Residue replacements in a minibinder against a bacteriocin immunity protein

The target is a bacteriocin immunity protein from Burkholderiaceae.

Target sequence: MNRDELIVLIGRMRESNYASDEEAENDIEILNRNVADPYAMDYIFQKEYEDMSLEEVVDKILSYRPIQL

Starting binder sequence: SKIHRVRALFKYLREQLAKIRAMPISERRIPLLRLGNLARAIYELMARSPETRALARELYTEMSARIDEVMGEVNN

This is the structural model for those sequences.
């Protein structure tokens, strides 16, 4: 999933005007399957990050490096 | 509507809690703390809107009680 696709997805999740539970559930599933950062949901919803633009949130998610030993 | 987002997010949190309960007890503490923090953040955001406030409170109360119960298993 590329940067532009993540911006669209996360924009939908933040705007939350879904027509059904299934639409909202599907977006969460897409995020979980395509994003390795365990804190991605935090960046989207926590008050600490509410002033971050969609681009800043996506770039933060994409900069995540799994644990490196 | 914003109601769908609230239900979907709390369903996700319940699924994450189930995954944590499948972990060895010694590994559950940090994931439980993180889940609790996320659940509270979602509740606080959803409670800002009158449309979602009551449902978010109900679902968060249930989720918080369940997280506390699972944390109690870790502490015993």
């Amino acid at each position: 999933m590329n940067r532009d696709e993540l911006i669209v997805l996360i924009g939908r999740m933040r705007e939350s005007n879904y027509a059904s539970d299934e639409e909202a559930e599907n977006d969460i599933e897409i995020l979980n399957r395509n994003v390795a950062d365990p804190y991605a949901m935090d960046y989207i919803f926590q008050k600490e990050y509410e002033d971050m633009s969609l681009e800043e949130v996506v770039d933060k998610i994409l900069s995540y490096r799994p644990i490196q030993l | 509507s914003k109601i769908h987002r609230v239900r979907a997010l709390f369903k996700y949190l319940r699924e994450q809690l189930a995954k944590i309960r499948a972990m060895p007890i010694s590994e559950r503490r940090i994931p439980l703390l993180r889940l609790g923090n996320l659940a509270r953040a979602i509740y606080e955001l959803m409670a800002r809107s009158p449309e979602t406030r009551a449902l978010a409170r109900e679902l968060y109360t249930e989720m918080s009680a369940r997280i506390d119960e699972v944390m109690g298993e870790v502490n015993n």

All structures and effects on binding described here are computed, not measured.

Round 1 makes Leu45→Phe in the binder's second helix, where the leucine only grazes target Phe45. The replacement is predicted to be helpful and becomes the parent, the best design so far. The new ring rests against target Arg14 and Phe45, probably filling space that leucine left open. Binder Arg5 also gains contact with target Glu15 and a hydrogen bond to the Ser16 backbone.

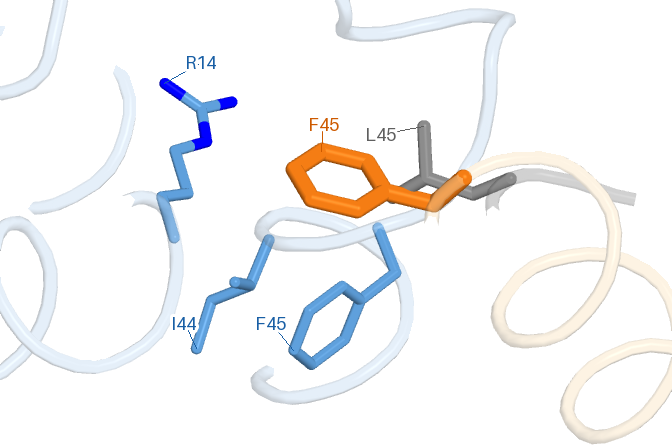
Leu45→Phe, with the old side chain in gray, the new one in orange, and target Arg14, Ile44 and Phe45 in blue. Each close-up shows one of several predicted models, with close polar atoms joined by dashes; the description keeps to bonds found in a majority of the models.

Round 2 combines Tyr12→Trp + Ala41→Gly. The tyrosine, in the first helix, lies against target Ile28 and Met41, and the alanine, in the second, against target Gln46. Predicted to be advantageous, the pair is carried forward. Tryptophan keeps the same partners, while glycine hardly reaches the target. The larger ring may cover the hydrophobic patch better, but this round cannot separate the two effects.

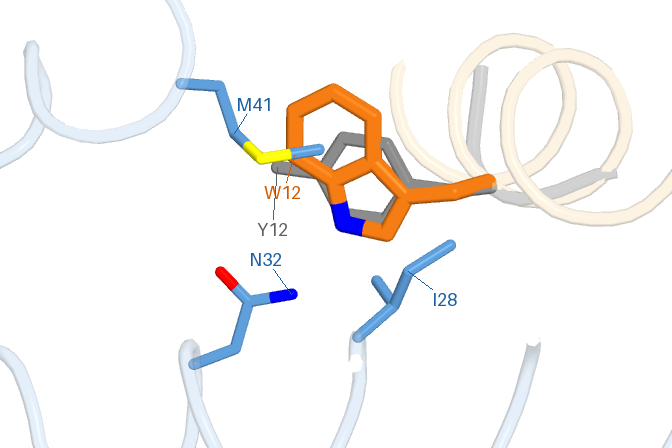
Tyr12→Trp beside target Ile28, Asn32 and Met41.

Round 3 tries Leu9→Gln in the first helix, where leucine sits against target Ile28 and Phe45. The change is predicted to be very damaging and is dropped. Glutamine touches the same residues, and binder Arg5 rearranges its contacts. The likely cost is burying a polar amide against nonpolar side chains that offer it no hydrogen bonds.

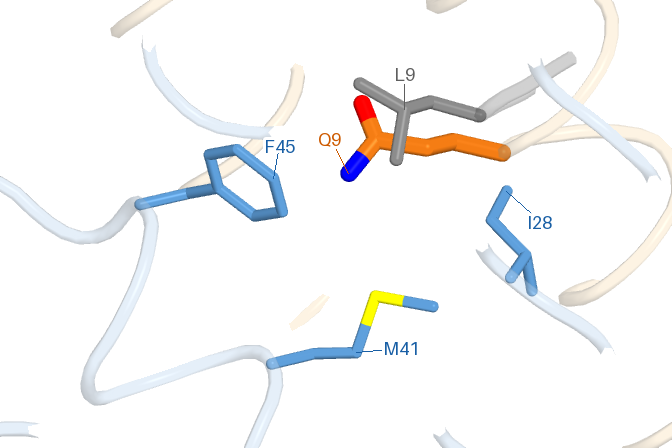
Leu9→Gln with target Ile28, Met41 and Phe45.

Round 4 pairs His4→Tyr + Met46→Glu. The first-helix histidine lies along target Tyr18 through Asp21, hydrogen bonding to the Ala19 and Asp21 backbones and the Asp21 side chain. The second-helix methionine has no lasting target contact. Together the replacements are predicted to be harmful, so the parent stays. Tyrosine keeps the packing but loses the hydrogen bonds, glutamate makes no stable contact, and contacts shift at binder Lys2, Arg5 and Arg7. The lost bonds are a plausible cause, though the glutamate may contribute.

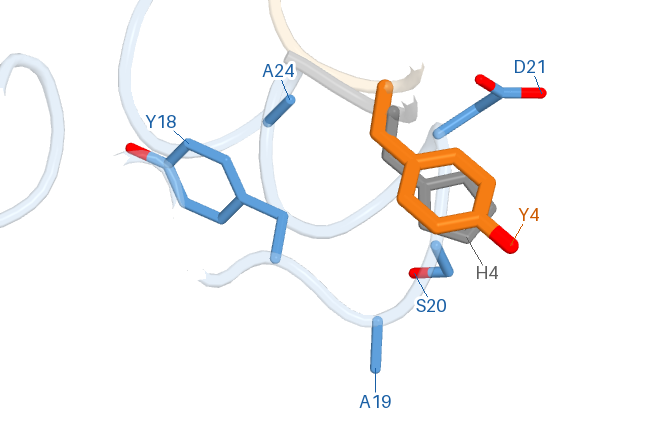
His4→Tyr with target Tyr18, Ala19, Ser20 and Asp21.

Round 5 makes Lys2→Ile at the start of the first helix, where the lysine's backbone hydrogen bonds to target Asn17. This is predicted to be strongly harmful and is set aside. Isoleucine merely brushes target Ser16, and the bond disappears. Its branching close to the backbone may disturb how the helix end meets the target loop.

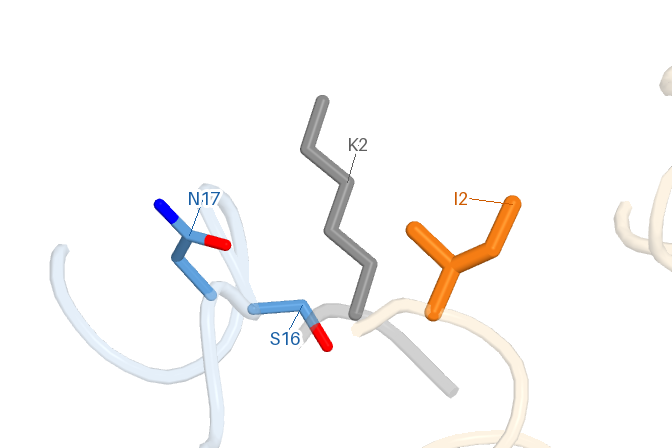
Lys2→Ile near target Ser16 and Asn17.

Round 6 tests Phe45→Tyr on the binder ring that meets target Arg14 and Phe45. The added hydroxyl is predicted to be harmless, without advantage, and phenylalanine stays. Tyrosine retains the packing and adds hydrogen bonds to target Glu15 and the Arg14 backbone. These may only repay the cost of taking the hydroxyl out of water.

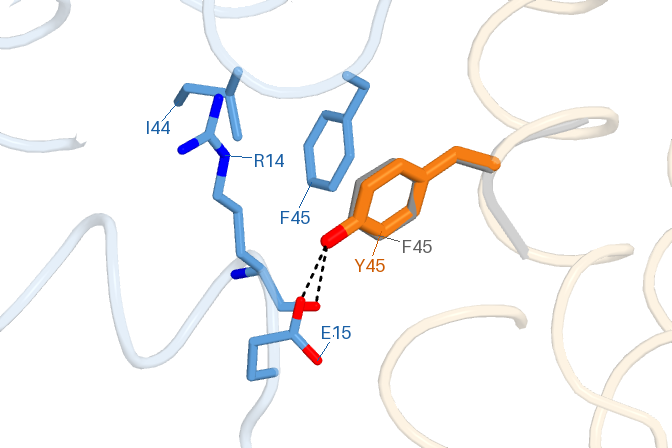
Binder Phe45→Tyr with target Arg14, Glu15 and Phe45.

Round 7 introduces Lys11→Tyr in the first helix, where lysine leans on target Glu25 and forms a salt bridge with it. The replacement is predicted to be tolerated but is not adopted. Tyrosine scarcely reaches the glutamate, suggesting that the bridge contributes little.

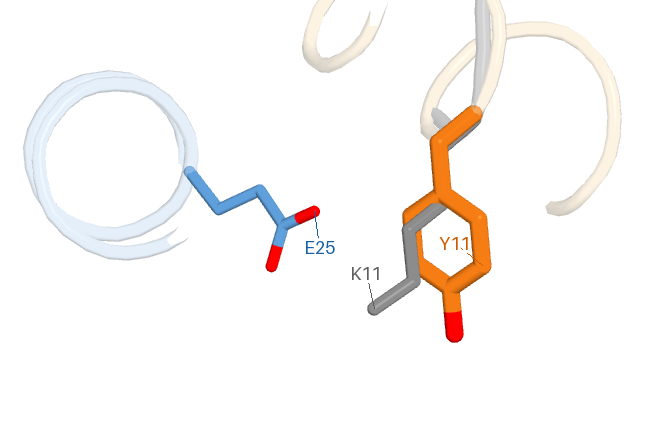
Lys11→Tyr beside target Glu25.

Round 8 places Ser1→Phe at the binder's N-terminus, whose backbone hydrogen bonds to that of target Tyr18. Predicted to be severely damaging, it is discarded. The bond is lost, and the ring only skims target Asn17, Tyr18 and Ala19. Accommodating a rigid aromatic group may pull the terminus out of position.

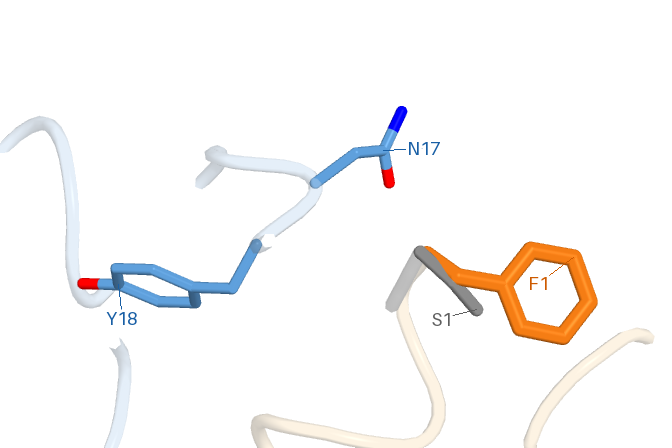
Ser1→Phe near target Asn17 and Tyr18.

Round 9 combines Ala8→Leu + Leu38→Arg. The first-helix alanine fits against target Ala24 and Glu25, and the second-helix leucine against target Met41 and Asp42. The pair is predicted to be very harmful, and the parent stands. The binder can no longer be placed reliably, so there are no contacts to interpret. Crowding at position 8 or a charge beside target Met41 could be responsible.

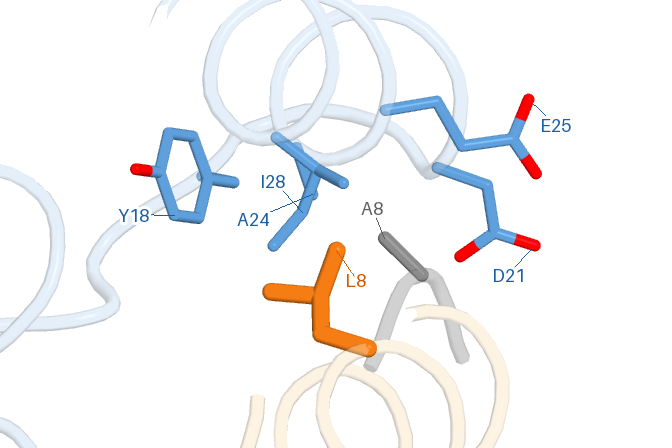
Ala8→Leu with target Ala24, Glu25 and Ile28.

Round 10 makes Arg5→Gln in the first helix. The arginine touches target Arg14, Glu15 and Tyr18 and hydrogen bonds to the Arg14 and Ser16 backbones. Glutamine is predicted to be advantageous and enters the parent. It bonds to the target Met13 backbone and rests on Ser16 and Tyr18, while binder Lys2 gains contact with target Ser16 and a bond to the Glu15 backbone. The shorter, neutral side chain may let the helix settle better against this loop.

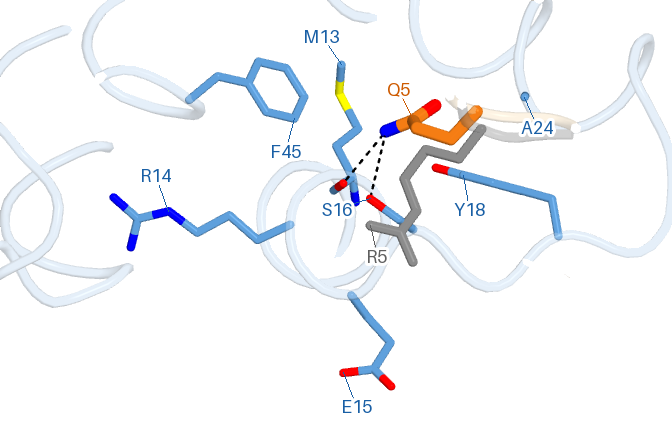
Arg5→Gln among target Met13, Arg14, Glu15, Ser16 and Tyr18.

Round 11 tries Lys2→Tyr, replacing the lysine that now engages target Glu15 and Ser16. The change is predicted to be harmless, and the parent is unchanged. Tyrosine gives up the hydrogen bond but lies against target Ser16 and Asn17, which may compensate. Isoleucine was tested in an earlier parent, so that comparison is indirect.

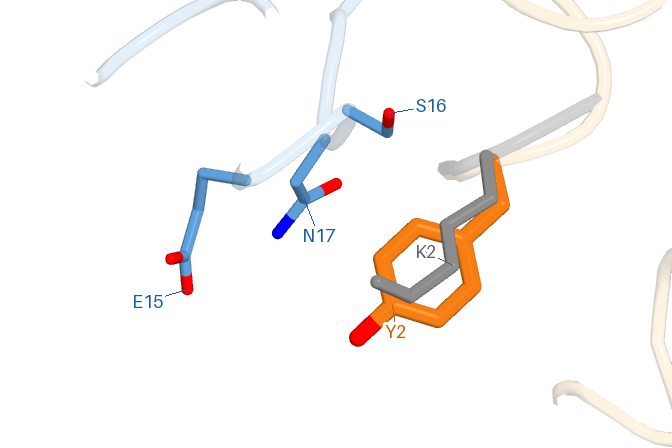
Lys2→Tyr with target Glu15, Ser16 and Asn17.

Round 12 is the reversal Trp12→Tyr, over target Ile28 and Met41. It is predicted to be tolerated, with no gain, so tryptophan remains. Tyrosine covers the same residues, and binder Arg34 adds a hydrogen bond to the target Pro38 backbone. Either ring seems sufficient, which cautions against crediting tryptophan alone for round 2.

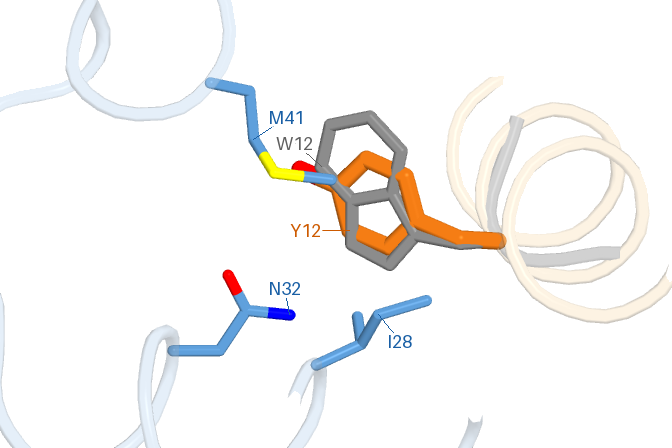
Trp12→Tyr beside target Ile28, Asn32 and Met41.

Round 13 makes Arg48→Ala in the second helix, where arginine forms a salt bridge with target Glu50. The truncation is predicted to be harmless but is not kept. Alanine makes no lasting contact, so the bridge appears dispensable.

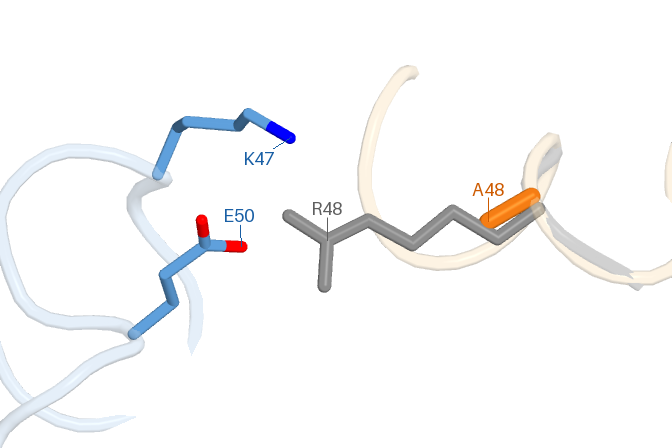
Arg48→Ala near target Lys47 and Glu50.

Round 14 joins Leu9→Val + Arg48→His, changing the leucine on target Ile28 and Phe45 and the arginine paired with target Glu50. The combination is predicted to be highly damaging and is dropped. Valine touches target Met41 and Phe45 but misses Ile28, and histidine loses the bridge. Binder Leu38 also loses target Met41, and binder Phe45 loses target Arg14. Since the bridge seemed dispensable in round 13, the shorter valine is the likelier cause, though it is not tested alone.

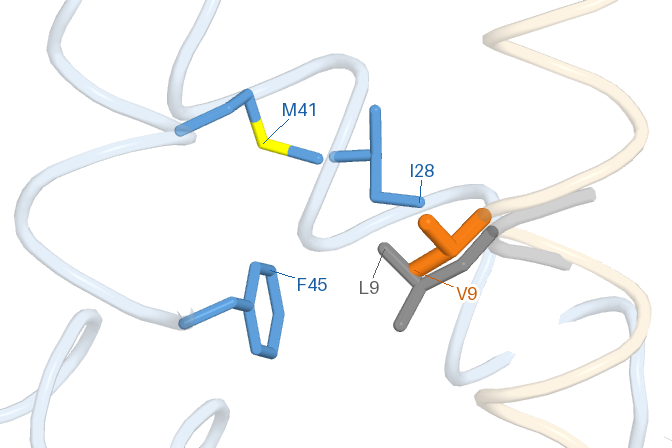
Leu9→Val with target Ile28, Met41 and Phe45.

Round 15 tests Arg34→Met in the second helix. Arginine lies against target Tyr39, hydrogen bonds to it and pairs with target Asp42. Methionine is predicted to be tolerated, leaving the parent as it is. Only the packing on target Tyr39 survives, suggesting that a long side chain is enough here.

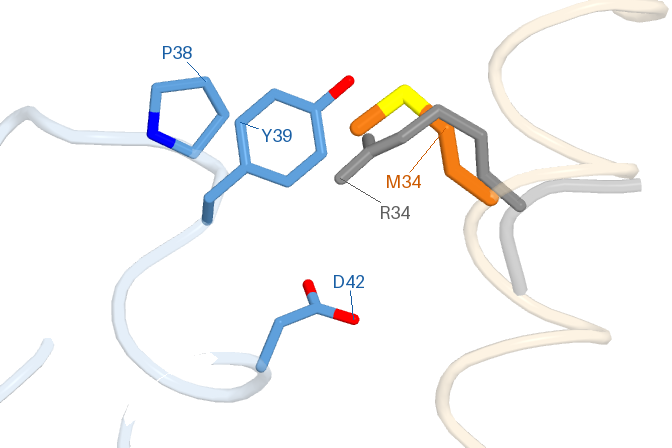
Arg34→Met with target Pro38, Tyr39 and Asp42.

Round 16 makes Arg7→Lys in the first helix, where arginine rests on target Asp21 and forms a salt bridge. Predicted to be harmless, the swap is not carried forward. Lysine loses the packing but keeps the bridge, as its shared positive charge would suggest.

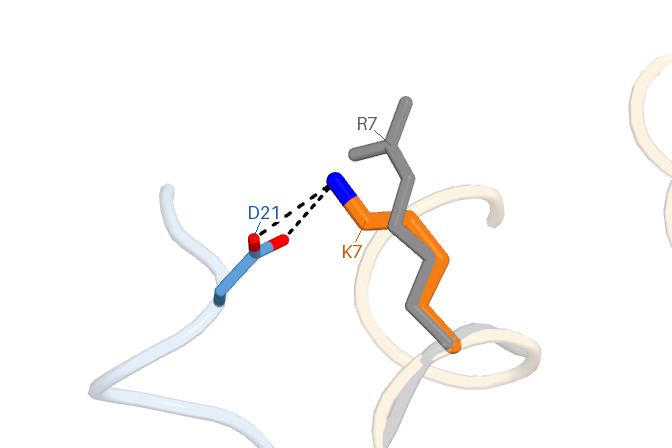
Arg7→Lys beside target Asp21.

Round 17 tries Ser1→Leu at the terminus, whose backbone bonds to target Asn17 and Tyr18. Leucine is predicted to be tolerated, and serine stays. Both bonds persist. Set beside round 8, this suggests that backbone placement matters more than the serine hydroxyl.

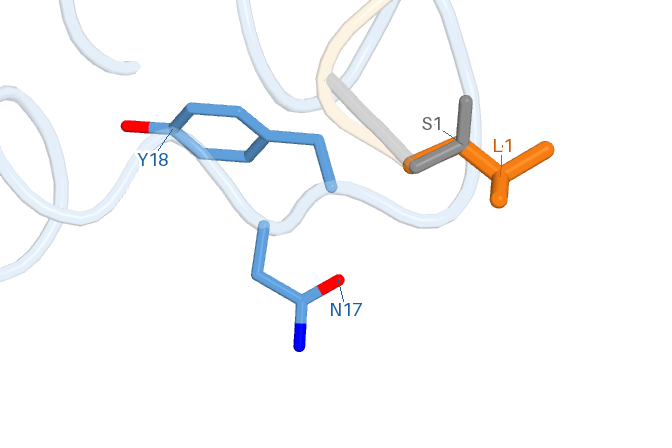
Ser1→Leu near target Asn17 and Tyr18.

Round 18 puts Leu9→Lys at the contact with target Ile28 and Phe45. This is predicted to be strongly harmful and is rejected. Lysine retains only target Phe45, and binder Lys2, Ile42 and Phe45 also lose contacts. A charge in this hydrophobic patch probably unsettles both helices on the target.

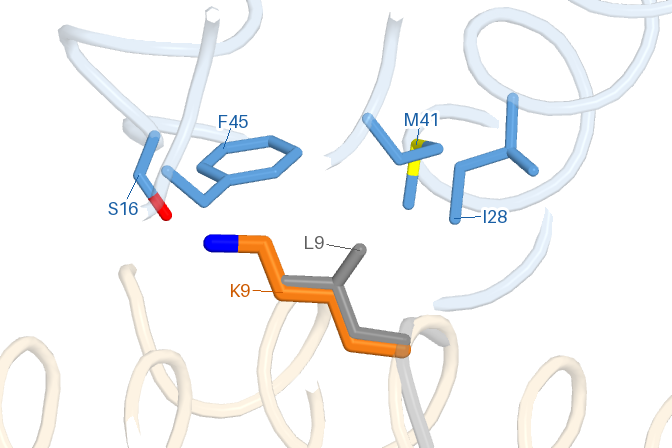
Leu9→Lys with target Ile28, Met41 and Phe45.

Round 19 tests Arg7→His at the salt bridge with target Asp21. The replacement is predicted to be harmless, and arginine is retained. Histidine hardly touches the aspartate, so this bridge also looks optional.

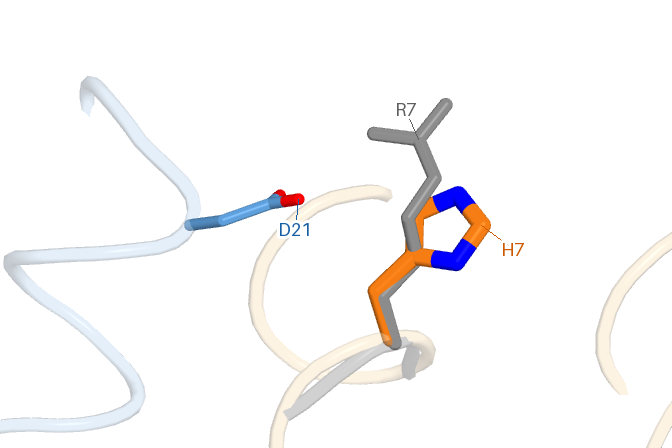
Arg7→His beside target Asp21.

The best design carries Arg5→Gln + Tyr12→Trp + Ala41→Gly + Leu45→Phe. Its interface is modelled with confidence, and the replacements together are predicted to be highly advantageous over the start.

Final binder sequence: SKIHQVRALFKWLREQLAKIRAMPISERRIPLLRLGNLARGIYEFMARSPETRALARELYTEMSARIDEVMGEVNN

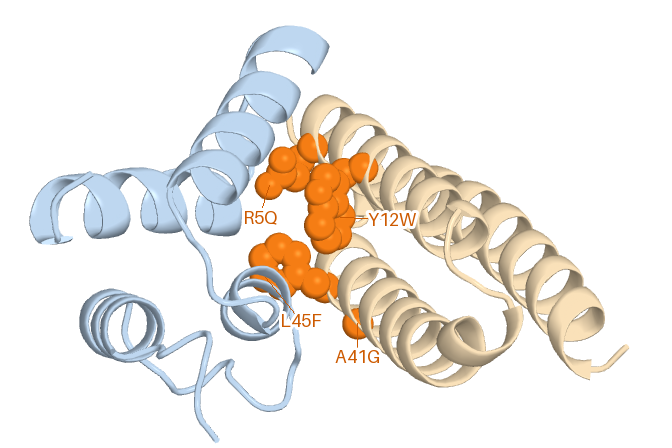
The final complex, with the target in pale blue, the binder in pale orange and side chains that differ from the start as orange spheres.

The predictions favor a binder that covers target Ile28, Met41 and Phe45 with nonpolar side chains. That means leucine at binder position 9, tryptophan or tyrosine at 12, and phenylalanine or tyrosine at 45, supported by binder Leu38 and Ile42. Along target Met13 to Asp21, they favor hydrogen bonds to the target backbone from binder His4, Gln5 and the backbone of residue 1. The salt bridges from binder positions 7, 11, 34 and 48 each appear expendable when removed singly.

The predictions disfavor glutamine or lysine at binder position 9, phenylalanine at 1 and isoleucine at 2. Valine at 9, tyrosine at 4, leucine at 8 and arginine at 38 are also suspect, although each was tried only alongside another replacement.